Scientist: The target is the reactive intermediate deaminase TdcF from Bacteroidota: MKHKILTEKAPQPSGNYSQAIQVENLVFISGQLPIKDNILLLDDHHNACRQCLENISNICIAAGGTINDIVKLNVYYTDVNYSIALDEVITEFFEAPFPARIRLGVTVISKGAKIEIDAIMCKKK

The starting antibody Fv, with each chain numbered sequentially, is: VH: QVQLVQSGAEVKKPGASVKVSCKASGYTITSYSINWVRQAPRQGLEWMGMIYPSSGVARYAQKFKDRVTMTRDTSTSTVYMELSSLRSEDTAVYYCARFAWYITPDGGRDYWGQGTLVTVSS VL: DIVMTQTPLSLSVTPGQPASISCRSSESLLSNYGFNYLYWYLHKPGQPPQLLIYLASYRASGVPDRFSGSGSGTDFTLKISRVEAEDVGVYYCMQRGGSRFTFGGGTKVEIK

Here is the predicted structure of the unmutated complex.
């Protein structure tokens, strides 16, 4: 049985999708854009990466855990400098063992964003 | 034109604290992290930590973790580094810097403050 | 923390001759995307440190082409093809691949 997770501390879904879905102890978190207070952050690679991870963190908290419960990160960016920035920023949020991951360069991200990150969380007791 | 301007030299006694300011101009301070680096006489460069001015989140070198605090005031485009429980070996020039991170066609550029001499003596 | 080891500790170089400085890291600085988070600085007395090379091999803005960086993973080299008087100072490698950044111990370059 899937359960919807929703928090006002991350961007609201703007279509036919959920912010996150929990199935048993796994939480599937939708792609997070670097949006804070309905403002898309476009002017700094570090701040954009950071905001994506803050949104994910807030969703983890709403699901009953923390960002350290993330087991997988999927990262999409429009230029390689976002991957460079993320390598620096990710150590602010995670300790070893780090999440599994993929990072891909893409042509277009919705709303004109230049980075998007989705995640899988595994809750613990 | 990007500039980082630091507060002036200070003389402190052992056990005191010092707070060095770094005022940014020529860019939006919340767009980049600010790093703090020091050099004591006849010593190498030491990275002390960094702050993200947008959030105020900071990371500290392990050596300084218990004695350093980095803060910011985005309304004045200023970051601060405070070092407490000063010892004579904390006598050094303290620098703030915005580091180059990105591949650009015209090459990367760091921006460094002019340095602040902090002297710790009895 | 990642330990950075520079060799030699000092160089005394005849003007116009090449110089080479080695830097070794305790952990790989190579990202999955082929970037090495290794940086070279020159520090002269009375001045802030000057960035020479970023991401192991890219020359910083305004840096003369006699400076070049190479290496990958754990072993890195800064080369000066022809040392000039203004190149005197202490050279540092710096890593930004770990959660906390560290400098190497420095290499003092002097003119004979």
């Amino acid at each position: 049985m899937k359960h919807k997770i929703l928090t006002e501390k991350a961007p609201q879904p703007s279509g036919n999708y959920s912010q996150a879905i929990q199935v048993e102890n796994l939480v599937f978190i939708s792609g997070q854009l670097p949006i804070k207070d309905n403002i898309l952050l476009l002017d700094d690679h570090h701040n954009a990466c950071r905001q994506c991870l803050e949104n994910i963190s807030n969703i983890c908290i709403a699901a009953g855990g923390t960002i350290n419960d993330i087991v997988k990160l999927n990262v999409y960016y429009t230029d390689v400098n976002y991957s460079i920035a993320l390598d620096e920023v990710i150590t602010e949020f995670f300790e070893a063992p780090f999440p599994a991951r993929i990072r891909l360069g893409v042509t277009v991200i919705s709303k004109g964003a230049k980075i998007e990150i989705d995640a899988i969380m595994c809750k613990k007791k | 034109q990007v500039q980082l301007v630091q507060s002036g030299a200070e003389v402190k006694k052992p056990g005191a604290s010092v707070k060095v300011s770094c005022k940014a101009s020529g860019y939006t301070i919340t767009s980049y992290s600010i790093n703090w680096v020091r050099q004591a006489p006849r010593q190498g460069l030491e990275w002390m930590g960094m702050i993200y001015p947008s959030s105020g989140v900071a990371r500290y070198a392990q050596k300084f973790k218990d004695r350093v605090t980095m803060t910011r005031d985005t309304s004045t485009s200023t970051v601060y580094m405070e070092l407490s429980s000063l010892r004579s070996e904390d006598t050094a020039v303290y620098y703030c810097a915005r580091f180059a991170w990105y591949i650009t066609p015209d090459g990367g550029r760091d921006y460094w403050g002019q340095g602040t001499l902090v002297t710790v003596s009895s | 923390d990642i330990v950075m080891t520079q060799t030699p500790l000092s160089l005394s170089v005849t003007p116009g001759q090449p110089a080479s400085i080695s830097c070794r890291s305790s952990e790989s600085l190579l990202s999955n995307y082929g970037f090495n988070y290794l940086y070279w600085y020159l520090h002269k007395p009375g001045q802030p440190p000057q960035l020479l090379i970023y991401l192991a091999s890219y020359r910083a803005s305004g840096v003369p082409d006699r400076f070049s960086g190479s290496g990958s993973g754990t072993d890195f080299t800064l080369k000066i093809s022809r040392v000039e008087a203004e190149d005197v100072g202490v050279y540092y490698c710096m890593q930004r691949g770990g959660s906390r950044f560290t400098f190497g111990g420095g290499t003092k370059v002097e003119i004979k």

Colleague: All structures and binding effects here come from a computational model rather than from measurements.

Scientist: What does VH Y102E do? The tyrosine lies against target H45, H46, N81 and A85, hydrogen-bonding to H46.

Colleague: Computed binding goes up sharply, making this design the incumbent. The glutamate hydrogen-bonds to both histidines. They sit at the start of a helix, which probably suits a negative charge better than a bulky ring.

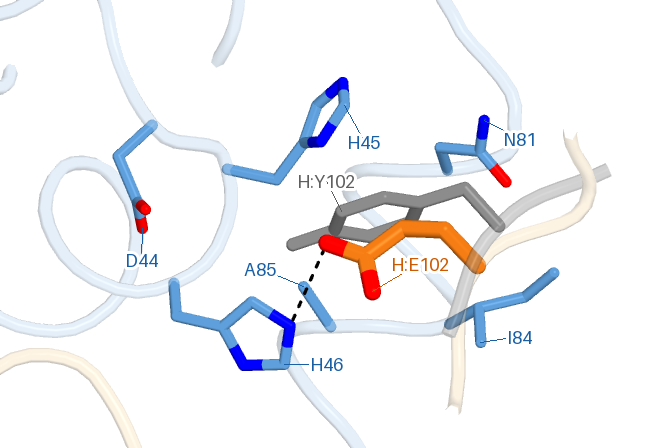
VH Y102E near target H45, H46 and N81, with the old side chain gray, the new one orange and target residues blue. The close-ups each come from a single predicted structure, whose polar contacts are dashed; the text follows the consensus of the predictions, so the two can differ.

Scientist: On that background, what about VH S31K/S55K? The serines hydrogen-bond to target N47 and E92, respectively.

Colleague: Predicted affinity falls steeply. The model cannot place the antibody reliably, so it is only a guess that long lysines fit poorly where serines make close contacts.

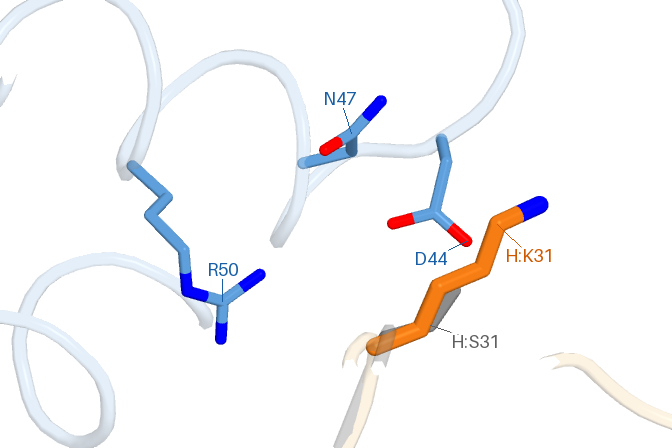
VH S31K beside target D44, N47 and R50.

Scientist: And VH T30Q/Y52K/I103N? The backbones of VH T30 and I103 bond to target R50 and N81, while the tyrosine covers target E88, T91 and E92.

Colleague: This is computed to be highly unfavorable, with no dependable structure to inspect. Losing the ring may matter, but the substitutions cannot be separated.

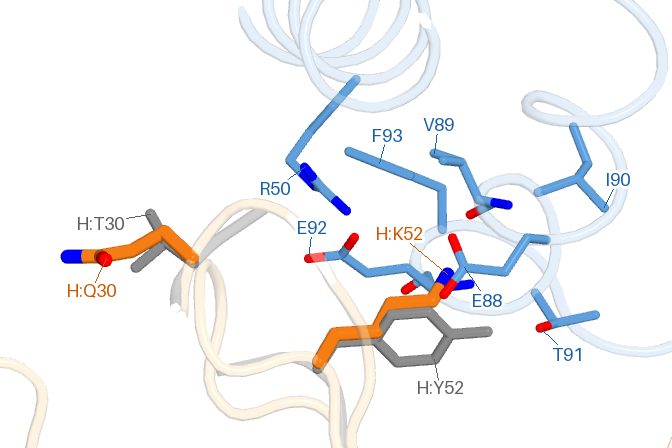
VH T30Q/Y52K overlaid on the incumbent's pose, near target R50, E88, T91 and E92.

Scientist: Take VH Y52F with VL N32D/Y33D. VH Y52 hydrogen-bonds to target E88 and T91. In CDR-L1, the asparagine grazes target R101, and the tyrosine bonds to the backbone of target R103.

Colleague: Predicted affinity rises, and this becomes the incumbent. The phenylalanine keeps the packing without the hydrogen bonds. VL D32 forms salt bridges with both arginines, while VL D33 pairs with target R103 and bonds to S83. Charge pairing plausibly outweighs its closeness to target D87, though no substitution is isolated.

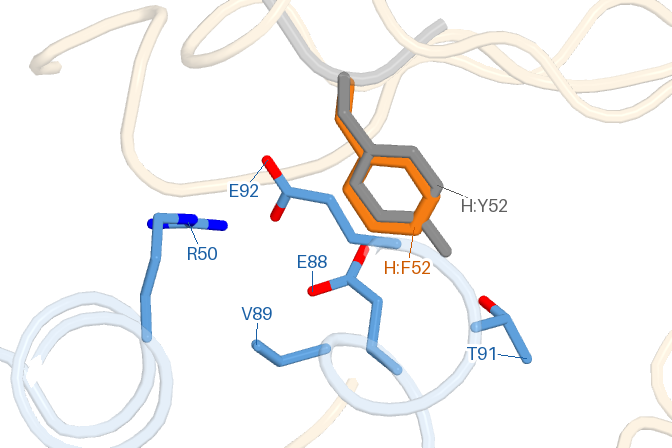
VH Y52F against target E88, T91 and E92.

Scientist: How does VL S99G/F101Y fare in CDR-L3? The serine rests on target F98, and the phenylalanine has no consistent partner.

Colleague: It is expected to help, so both substitutions join the incumbent. The glycine only brushes target T91 and F98, and the tyrosine skims E88. VH M50, W101 and E102 gain packing, so the benefit may be indirect.

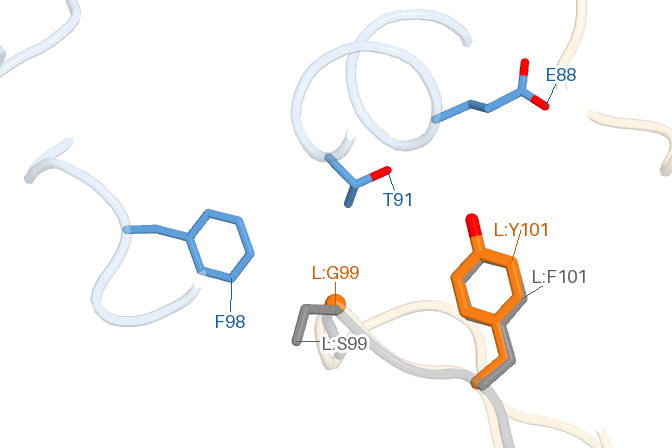
VL S99G/F101Y with target E88, T91 and F98.

Scientist: What about VH R59K with VL S31R/D33S? VH R59 bonds to the backbones of target T91 and E92 and pairs with E95. Both VL residues engage target R103.

Colleague: Computed binding goes down. The lysine keeps the salt bridge but loses the bond to target E92, and both VL positions trade target R103 for D87. Either loss could contribute.

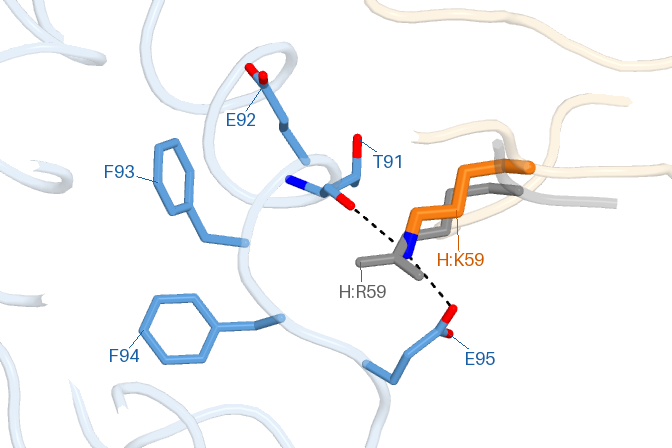
VH R59K near target T91, E92 and E95.

Scientist: And VH S31L with VL R100K? The serine bonds to target D44, N47 and R50, while the arginine just reaches target E95.

Colleague: Predicted affinity holds about level, so the incumbent stays. The lysine is just as peripheral. Leucine keeps the backbone bond to target R50 and lies against D44 and N47, perhaps replacing hydrogen bonds with packing.

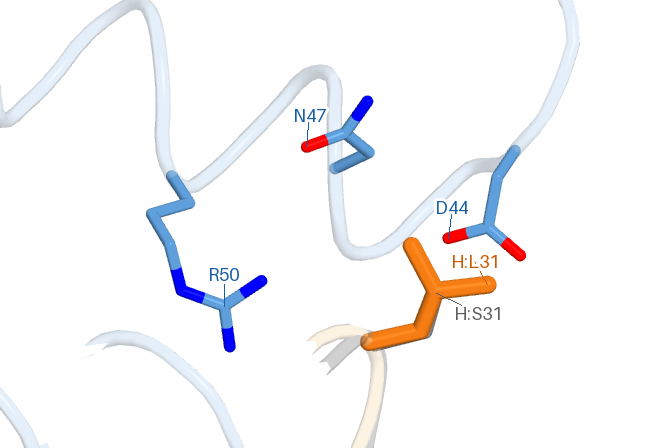
VH S31L beside target D44, N47 and R50.

Scientist: Consider VH V57A with VL D33Y. The valine touches target E92, and the aspartate engages target S83 and R103.

Colleague: That design is much less likely to bind, by the model. Alanine hardly reaches target E92, and the tyrosine settles against target Y77. The lost salt bridge is a likely cause, though reduced packing may add to it.

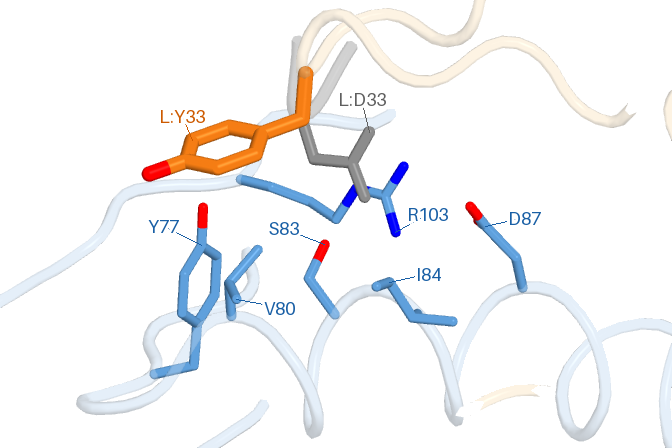
VL D33Y among target Y77, S83, D87 and R103.

Scientist: What if VL D33Y comes with VH E102Y? The aspartate pairs with target R103, and the glutamate bonds to target H45 and H46.

Colleague: Computed binding drops a long way. VH Y102 still bonds to target H46 but not H45, and VL Y33 again turns to target Y77. Together with the earlier designs, this suggests both sites prefer a carboxylate.

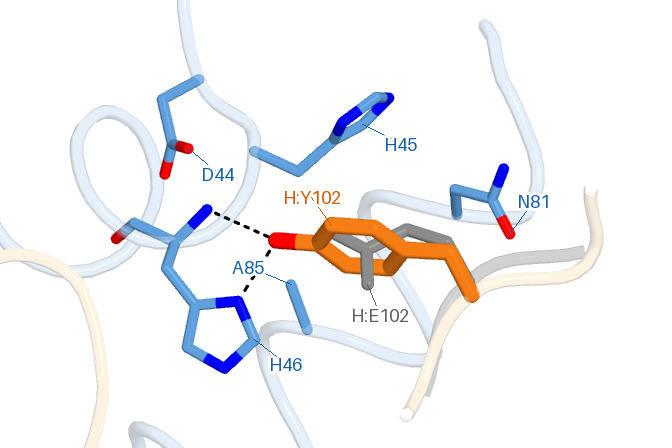
VH E102Y near target H45, H46, N81 and A85.

Scientist: How about VH S33N/F52S with VL Y37N? The serine bonds to target E88, the phenylalanine covers E88, T91 and E92, and the tyrosine contacts I84 and D87.

Colleague: It is expected to hurt badly. VH S52 bonds to target E92, but VH N33 makes only glancing contact, VL N37 has no stable partner, and the antibody shifts. Removing both rings probably takes away surface that seats it.

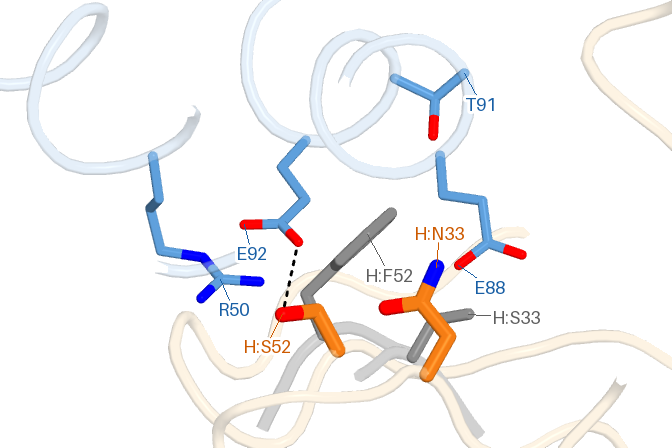
VH S33N/F52S with target R50, E88, T91 and E92.

Scientist: And VH S54N alone? This CDR-H2 serine hydrogen-bonds to target R50 and E92.

Colleague: Computed binding is essentially unchanged, and the incumbent stands. Asparagine bonds to target E92 and merely rests against R50, suggesting the latter hydrogen bond is dispensable.

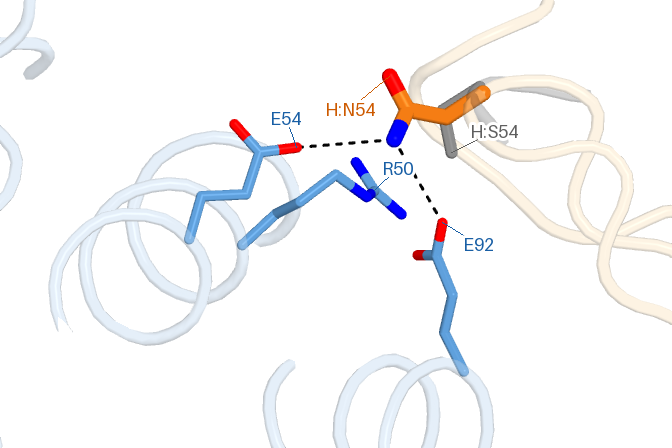
VH S54N near target R50, E54 and E92.

Scientist: What about replacing that serine through VH S54E, together with VL F35D? The phenylalanine sits on target V80 and I84.

Colleague: The pair is computed to be unfavorable. The glutamate loses the serine's hydrogen bonds and approaches the target's own E54, while the aspartate scarcely meets target I84. Both repulsion and lost hydrophobic contact are plausible causes.

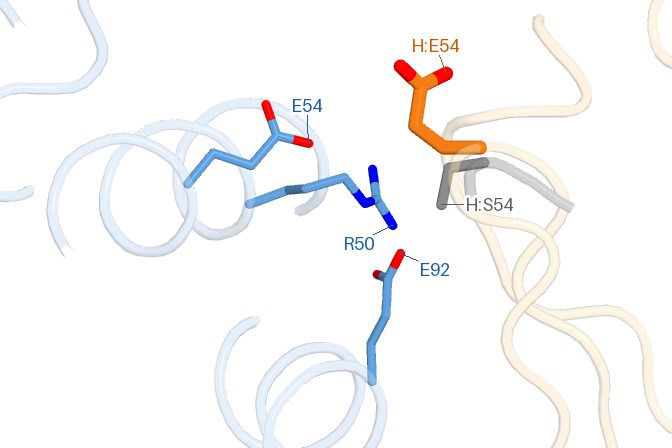
VH S54E near target R50, E54 and E92.

Scientist: Take VH I29F/S31T with VL S31N. VH I29 has no regular target contact, VH S31 bonds to target D44, N47 and R50, and VL S31 bonds to target R103.

Colleague: Predicted affinity hardly moves, leaving the incumbent in place. The phenylalanine stays unengaged, threonine keeps the bonds to target N47 and R50, and asparagine bonds to target D87 and R101. The polar contacts gained seem to offset those lost.

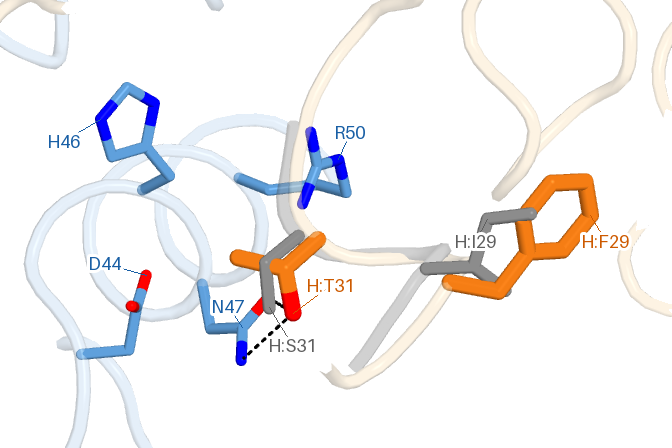
VH I29F/S31T with target D44, N47 and R50.

Scientist: What does VL Y37L do? The tyrosine lies against target I84 and hydrogen-bonds to D87.

Colleague: It is computed to be roughly neutral and is not carried forward. Leucine still touches target D87, so neither the ring nor its hydroxyl appears essential.

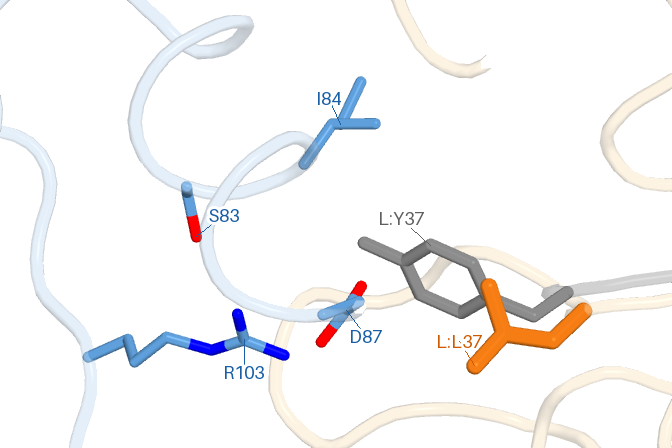
VL Y37L beside target I84 and D87.

Scientist: And VH F52K/R59T? The ring covers target E88, T91 and E92, while the arginine bonds to the nearby backbone and pairs with target E95.

Colleague: Predicted affinity falls sharply, and no trustworthy binding arrangement emerges. Lysine presumably cannot replace the ring despite the acidic surroundings, but losing the arginine could matter too.

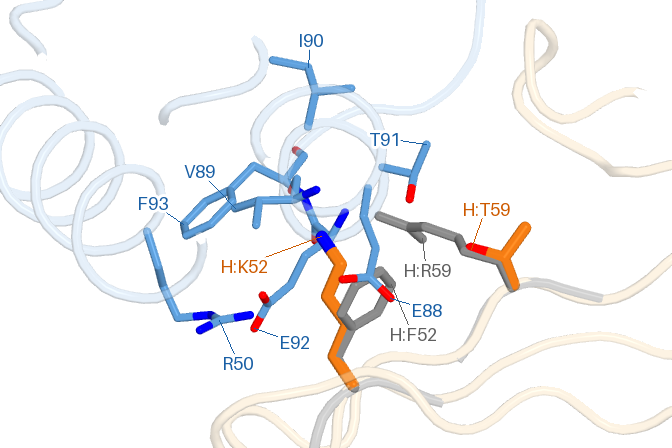
VH F52K/R59T overlaid on the incumbent's pose, near target E88, T91 and E92.

Scientist: Which design ranks highest overall?

Colleague: The one carrying VH Y52F/Y102E and VL N32D/Y33D/S99G/F101Y, with computed binding far above that of the start: VH: QVQLVQSGAEVKKPGASVKVSCKASGYTITSYSINWVRQAPRQGLEWMGMIFPSSGVARYAQKFKDRVTMTRDTSTSTVYMELSSLRSEDTAVYYCARFAWEITPDGGRDYWGQGTLVTVSS VL: DIVMTQTPLSLSVTPGQPASISCRSSESLLSDDGFNYLYWYLHKPGQPPQLLIYLASYRASGVPDRFSGSGSGTDFTLKISRVEAEDVGVYYCMQRGGGRYTFGGGTKVEIK

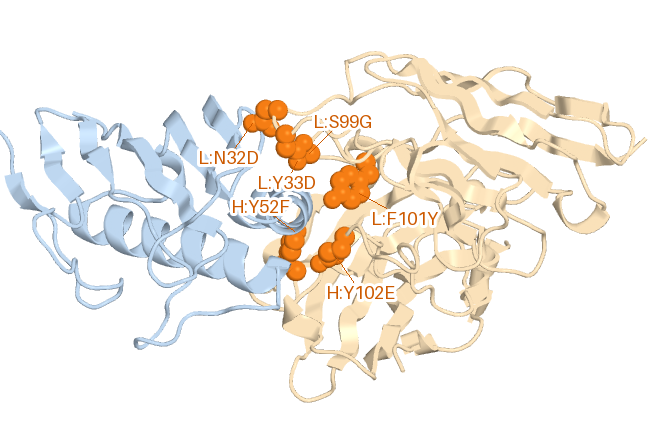
The whole final complex, with the target pale blue, the binder pale orange and side chains that differ from the start as orange spheres.

Scientist: So what does this target want from a binder?

Colleague: The predictions favor glutamate at VH 102 facing target H45 and H46, the only gain traced to a single substitution. They also favor aspartates at VL 32 and 33 facing target R101 and R103, and glycine at VL 99 together with tyrosine at VL 101.

The best-ranked designs keep an aromatic ring at VH 52 over target E88, T91 and E92, tryptophan at VH 101 against target E88, arginine at VH 59 toward target E95, and phenylalanine at VL 35 on target V80 and I84. VH 31, VH 54 and VL 37 tolerate some uncharged alternatives.

Judging mostly from combined substitutions, the model disfavors tyrosine at VH 102 or VL 33, lysine or serine at VH 52, paired lysines at VH 31 and 55, and acids placed near target E54 and the hydrophobic patch at V80 and I84.